Target, a helix-turn-helix domain-containing protein: MFENYDDVVHVEDLMEMLDIGRNKAYELLQSGKVKSFKIGKSYRIPKVCIQQYVLSKVNMKIEEFTGNSY

Starting binder, a 125-residue nanobody: QVQLVESGGGLVQAGGSLRLSCAASGSISNFGIIGWYRQAPGKQRELVAAILSSFIADYADSVKGRFTISRGNAKNTVYLQMNSLSVEDTAVYYCAAGDFEFHSSIEDESKYDYWGQGTQVTVSS

Structure prediction before any mutation:
Amino acid sequence: MFENYDDVVHVEDLMEMLDIGRNKAYELLQSGKVKSFKIGKSYRIPKVCIQQYVLSKVNMKIEEFTGNSY
Amino acid sequence: QVQLVESGGGLVQAGGSLRLSCAASGSISNFGIIGWYRQAPGKQRELVAAILSSFIADYADSVKGRFTISRGNAKNTVYLQMNSLSVEDTAVYYCAAGDFEFHSSIEDESKYDYWGQGTQVTVSS
Repeated sequence: MFENYDDVVHVEDLMEMLDIGRNKAYELLQSGKVKSFKIGKSYRIPKVCIQQYVLSKVNMKIEEFTGNSY
Repeated sequence: QVQLVESGGGLVQAGGSLRLSCAASGSISNFGIIGWYRQAPGKQRELVAAILSSFIADYADSVKGRFTISRGNAKNTVYLQMNSLSVEDTAVYYCAAGDFEFHSSIEDESKYDYWGQGTQVTVSS
């Protein structure tokens, strides 16, 4: 998943990878839904953290299918 | 008590390459982050590279694409491969080890509890 991206990416890459706007990208980073760290004020985002975010949405949908309402 | 020992420094011509090693005398598996810092004469010490695991590494913008941090097979050694060196890379290079937390800055020196004595890298024009 995301094989053409570096192991650690920046916000602009996150926007492209998830097909989201800058406001949504920062919301995900600031909320911790996509885990990251910083060098100075710049977000540095491990690719595996983006992969986990995508997979967690699949897990939520599976859990919702098995007994929970949307 | 962990001791960190750097090696591999020396004199190299501009455009050349050098590989630094950082060996731990104790268990390094307890540390969530290992970094390489450098300090040029008259400048503040700066982070150049850090590694969280075998697959998660990051770099200062000034060295990205030229430097590579990696772990050795025994996991008590960390390497810094430095390519395309220039005179601006001349500094004392330090290995440091500490704890990692998401949502924090990894360049903060207070994150690193253990420091090596440093190895000199000199790049001649």

The site centred on target strand residues F37, K38, I39 and R44, with adjoining loop and helix positions. The binder's CDR3 loop formed backbone hydrogen bonds with target S36 and K38, while D58 in CDR2 and D61 in the framework formed salt bridges with target R44. Numbering is sequential along each chain, with no antibody scheme, and residues are the binder's unless marked as the target's. All structures and binding effects were computed, not measured, and may be mistaken.

## Candidate 1: S105→L

For S105→L, the direction of predicted binding was sharply downward. The small, polar CDR3 serine had rested against target K38. With leucine there, the binder could not be placed reliably, so the cause remained unclear.

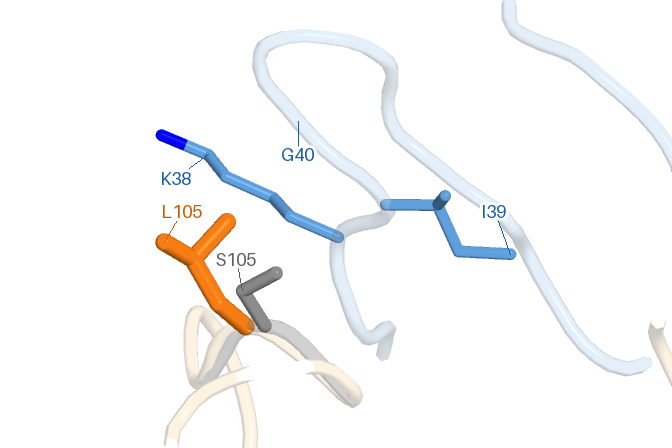
S105→L beside target K38, I39 and G40, with the old side chain gray, the new one orange and the target blue. These views use one predicted model apiece and draw its polar contacts as dashes; the discussion ignores those that don't recur across predictions.

## Candidate 2: F102→Q

With F102→Q, the binder was predicted to be a far looser partner. The CDR3 phenylalanine had lain against target K35, S36 and C49, and the variant gave no dependable complex. Polar glutamine was probably a poor substitute for that broad, nonpolar ring.

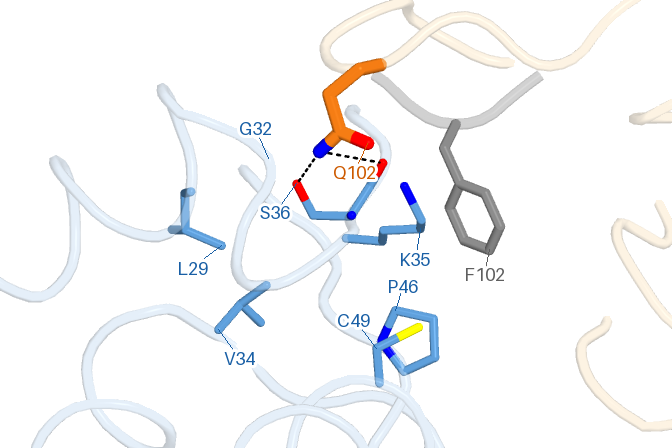
F102→Q near target K35, S36, P46 and C49.

## Candidate 3: S104→G and S105→D

Combining S104→G with S105→D was a likely setback. In CDR3, S104 had shared a backbone hydrogen bond with target K38, which S105 also touched. The variant's binding mode was uncertain. Glycine may have loosened the loop, but the two effects could not be separated.

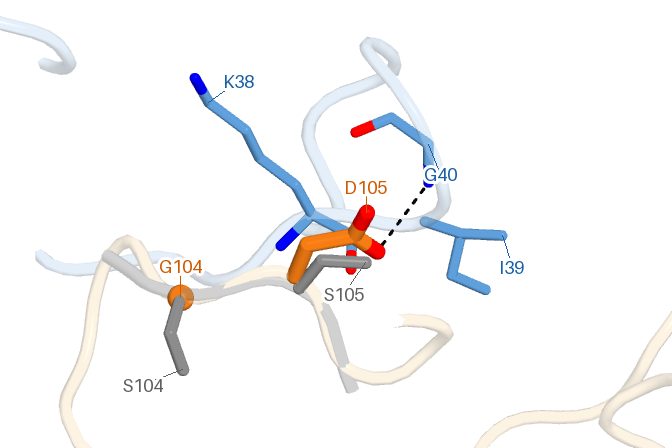
S104→G and S105→D beside target K38, I39 and G40.

## Candidate 4: D99→E and F102→W

Adding D99→E and F102→W was expected to tighten binding, and this candidate became the parent sequence. CDR3 position 99 made no lasting target contact in either form. W102 retained the contacts with target K35, S36 and C49 and also reached P46. Wider coverage by the larger ring was a plausible explanation, although neither replacement was tested alone.

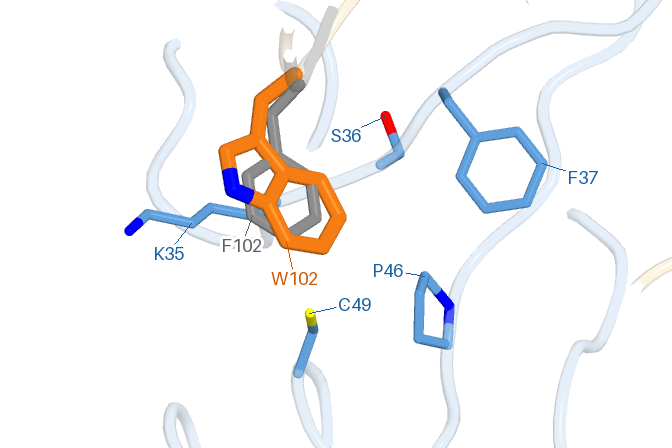
F102→W among target K35, S36, F37, P46 and C49.

## Candidate 5: L52→Y and E107→D

Predicted binding moved downward with L52→Y and E107→D. In CDR2, leucine's contact with target F37 gave way to tyrosine's with target P46. In CDR3, D107 preserved the packing against target I39 and the hydrogen bond to the target G40 backbone, but S105 lost target K38. Reduced nonpolar cover on target F37 may have contributed.

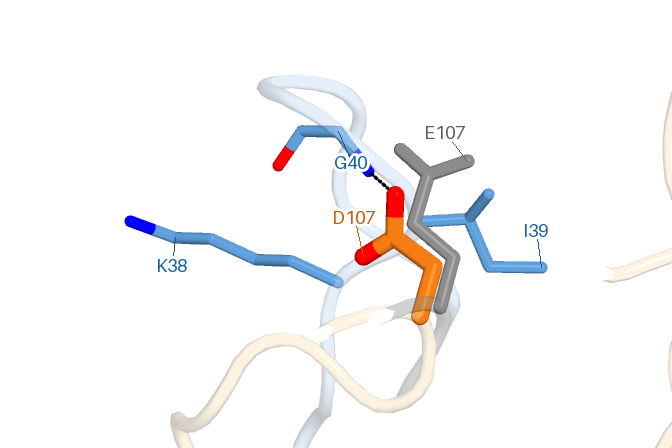
E107→D beside target K38, I39 and G40.

## Candidate 6: F55→G

F55→G made the binder a much tighter partner in the model and entered the parent sequence. The CDR2 phenylalanine had only grazed target D7, and glycine made no persistent contact, so contacts did not explain the gain. Glycine may have allowed a more favorable loop shape.

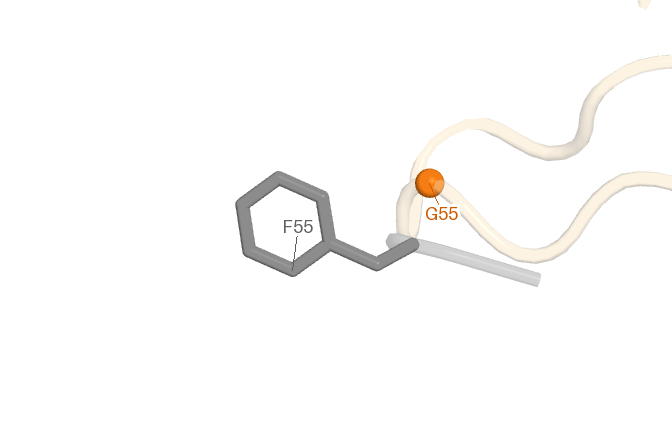
F55→G, with no target residue close enough to be drawn.

## Candidate 7: F100→V

F100→V was likely a major setback. This CDR3 ring had packed against target F37, and no convincing complex emerged without it. The short, branched valine probably could not reproduce the contact between two aromatic side chains.

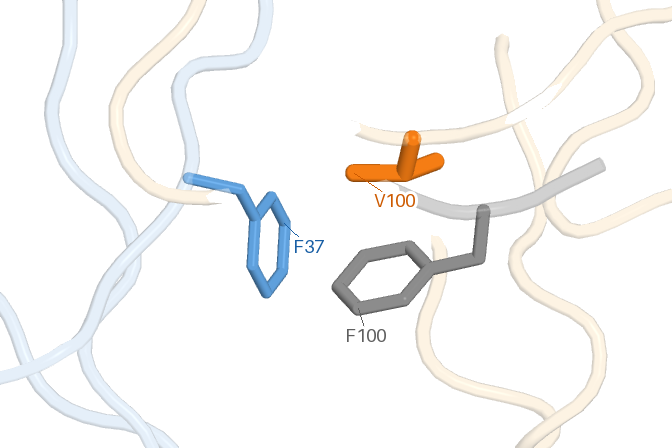
F100→V beside target F37.

## Candidate 8: E107→W

Introducing E107→W was expected to weaken binding greatly. Glutamate had touched target I39 and hydrogen-bonded to the target G40 backbone, whereas the variant had no reliable placement. Tryptophan is bulkier and lacks an oxygen to accept that bond, and either difference could have mattered.

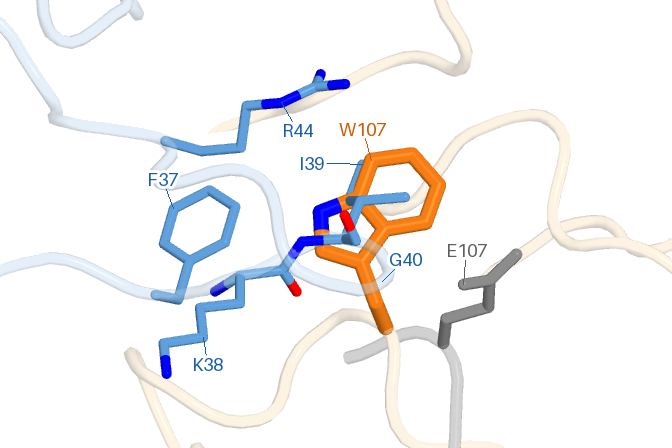
E107→W laid onto the parent sequence's pose, near target K38, I39 and G40.

## Candidate 9: E107→L

Computed binding fell steeply with E107→L. Leucine only brushed target K38 and G40, giving up glutamate's packing and hydrogen bond, and framework L47 lost target I39. New hydrogen bonds from S105 to the backbone of target K38 and G40 apparently did not compensate. Because leucine is close to glutamate in size, the missing carboxylate seemed more important than bulk.

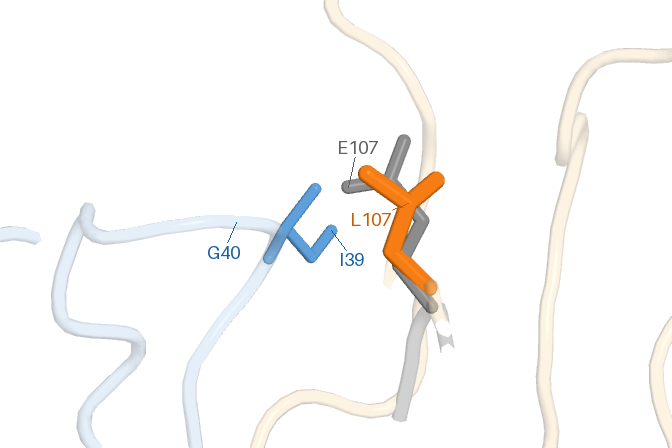
E107→L beside target I39 and G40.

## Candidate 10: I56→W and D58→W

With I56→W and D58→W in CDR2, the binder was modelled as a far looser partner. Position 56 shifted from target P46 to V8 and F37. Position 58 exchanged target V8, F37 and R44, including the salt bridge, for I39. Y59 and D61 also lost their bonds to target R44, and L47 left target I39, suggesting that the large rings had displaced the surrounding network.

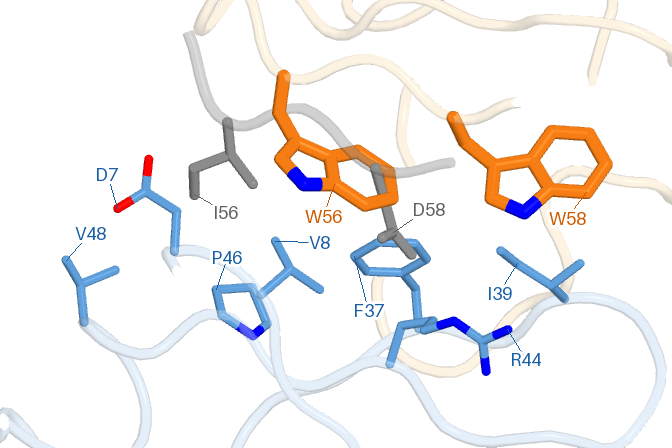
I56→W and D58→W near target V8, F37, I39, R44 and P46.

## Candidate 11: D58→L

D58→L was a severe predicted setback. Aspartate had contacted target V8 and F37 while pairing with target R44, and the variant could not be positioned with confidence. Leucine offered nonpolar surface but no charge, which pointed to the salt bridge as the important feature.

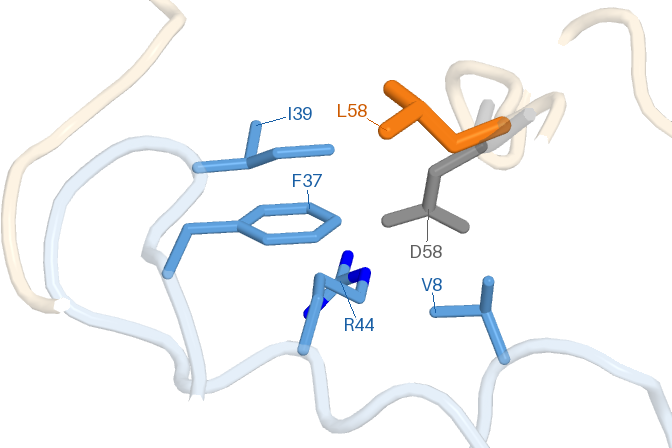
D58→L among target V8, F37, I39 and R44.

## Candidate 12: F100→V and S104→V

Adding F100→V and S104→V was expected to make binding much weaker. F100 had met target F37, and S104 had bonded to the target K38 backbone; their replacements yielded no trustworthy structure. F100→V had already been costly alone, so little could be inferred about V104.

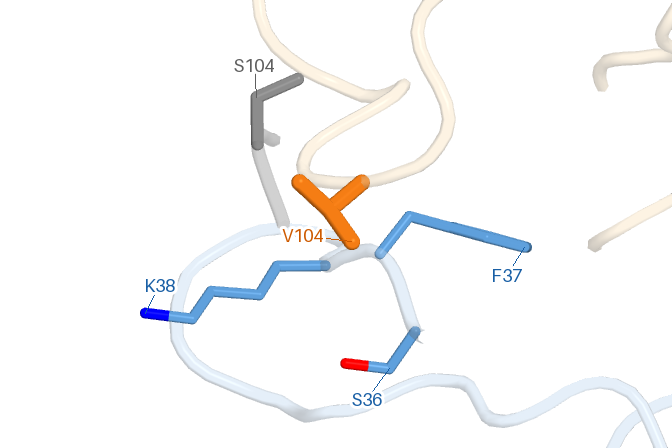
S104→V laid onto the parent sequence's pose, beside target S36, F37 and K38.

## Candidate 13: F100→L

For F100→L, predicted binding went strongly downward. Leucine held no stable contact with target F37, and I56 lost target P46. Together with the valine result, this suggested that position 100 needed the reach or flat face of a ring as well as hydrophobicity.

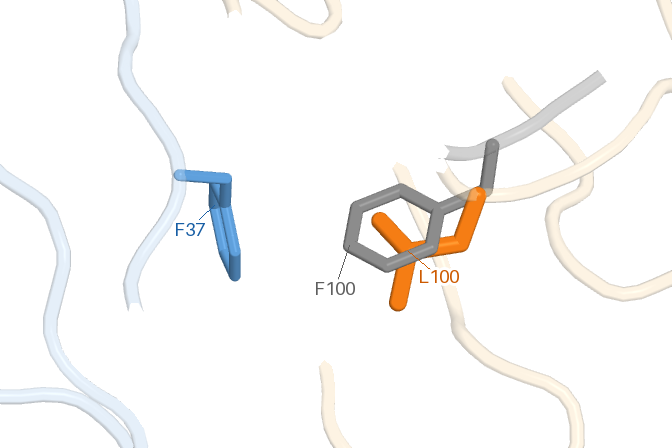
F100→L beside target F37.

## Candidate 14: E107→F

E107→F produced a much looser predicted partner, with no well-defined binding mode. Phenylalanine could not supply glutamate's hydrogen bond to target G40. As with tryptophan and leucine, a hydrophobic side chain appeared unsuitable despite the nearby target I39.

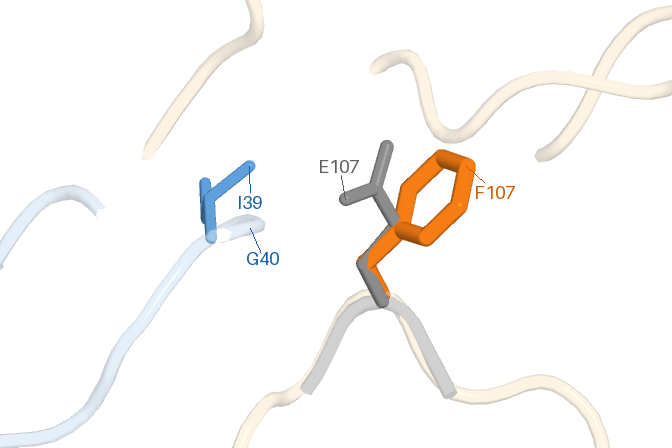
E107→F beside target I39 and G40.

## Candidate 15: H103→G and E107→D

H103→G with E107→D was a likely improvement, and both entered the parent sequence. In CDR3, G103 gave up histidine's contacts with target G32 and K35 but kept the backbone bond to target S36. D107 still engaged target I39 and G40, while S105 lost its packing against target K38.

These contacts did not account for the gain. E107→D had also appeared in the less favorable candidate 5, but neither replacement was ever isolated.

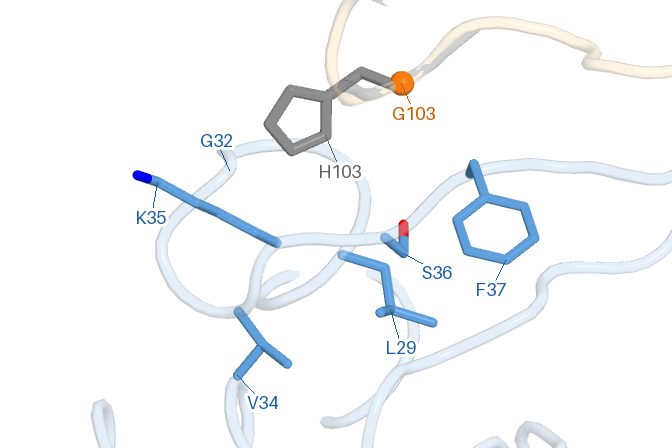
H103→G near target G32, K35 and S36.

## Candidate 16: G103→M

Introducing G103→M was expected to weaken binding substantially. Glycine had bonded to target S36 through its backbone, and the methionine variant had no credible placement. Histidine had supported the same bond, so size alone was an insufficient explanation; methionine may have favored a different loop conformation.

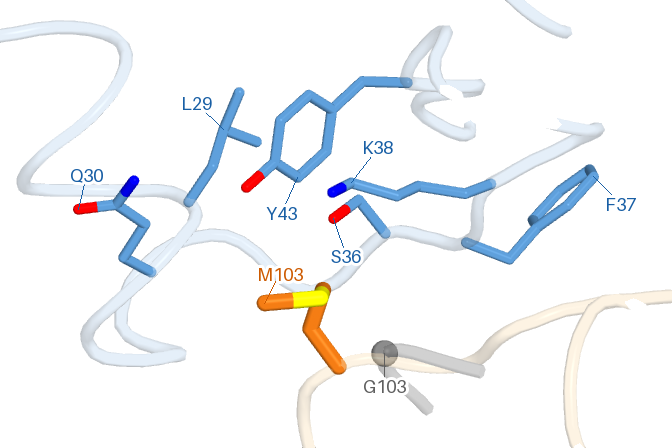
G103→M near target L29, Q30, S36 and Y43.

## Candidate 17: S105→D

Predicted binding showed essentially no movement with S105→D. Serine now only skimmed target K38 and G40. Aspartate packed against target G40 and bonded to its backbone, while D107 lost its own bond there. One hydrogen bond had apparently been traded for another.

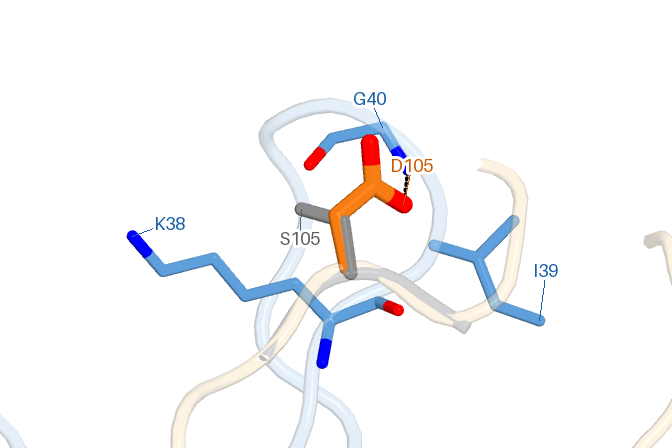
S105→D beside target K38, I39 and G40.

## Candidate 18: S105→M

With S105→M, the binder was modelled as a largely unchanged partner, and the parent sequence was retained. Methionine lay more fully against target K38 and G40 than serine had, without evident benefit. The contrast with S105→L may have reflected leucine's branching or the different parent sequence.

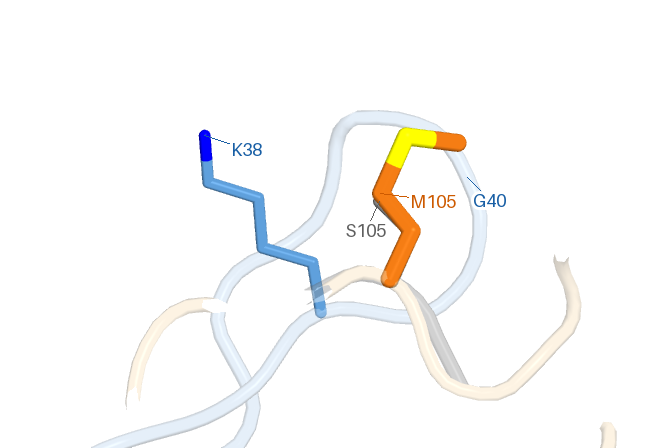
S105→M beside target K38 and G40.

## Candidate 19: D58→Y and I106→W

D58→Y with I106→W was likely a large setback. Y58 touched target F37 and I39 but lost V8 and the R44 salt bridge. In CDR3, W106 kept target F37 and the backbone bond to target K38 but lost target I39, as did L47.

Y59 and D61 again lost their bonds to target R44. Disruption around that arginine probably outweighed new contacts from I56 to target V48 and from S105 to target K38 and G40, although W106 may have shared the cost.

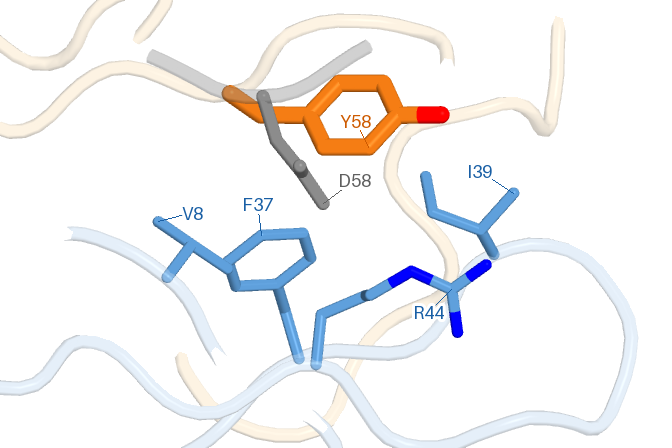
D58→Y among target V8, F37, I39 and R44.

## Final sequence and target preferences

Candidate 15 was the best overall, with far stronger predicted binding than the start. It carried F55→G, D99→E, F102→W, H103→G and E107→D.

Final sequence: QVQLVESGGGLVQAGGSLRLSCAASGSISNFGIIGWYRQAPGKQRELVAAILSSGIADYADSVKGRFTISRGNAKNTVYLQMNSLSVEDTAVYYCAAGEFEWGSSIDDESKYDYWGQGTQVTVSS

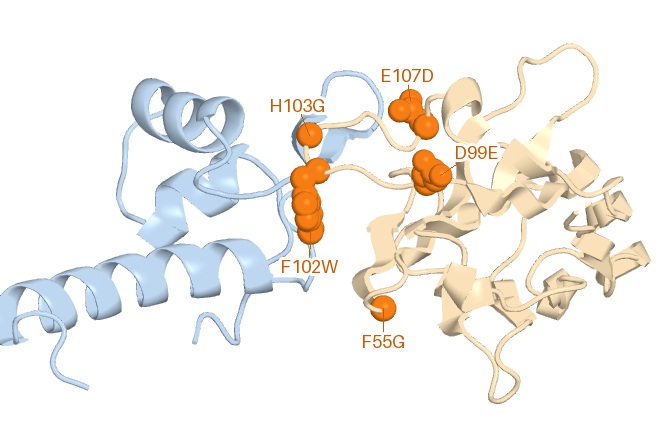
The final complex, with the target pale blue, the binder pale orange and side chains that differ from the start as orange spheres.

The predictions favored a binder that surrounded target R44 with acidic D58 and D61 and a backbone bond from Y59, while framework K64 paired with target D6. They favored aromatic rings at 100 and 102, with phenylalanine against target F37 and tryptophan across target K35, S36, P46 and C49. Aliphatic L47 and I106 covered target I39, and I56 met target P46. The backbone at 103, 104 and 106 bonded to target S36 and K38, and an acidic side chain at 107 engaged the target G40 backbone.

Glycine was preferred at 55 and, as part of a pair, at 103. Position 105 tolerated aspartate or methionine in the final background, although leucine had fared poorly earlier. The predictions argued against hydrophobic replacements at 58 or 107, loss of the ring at 100 or 102, and methionine at 103.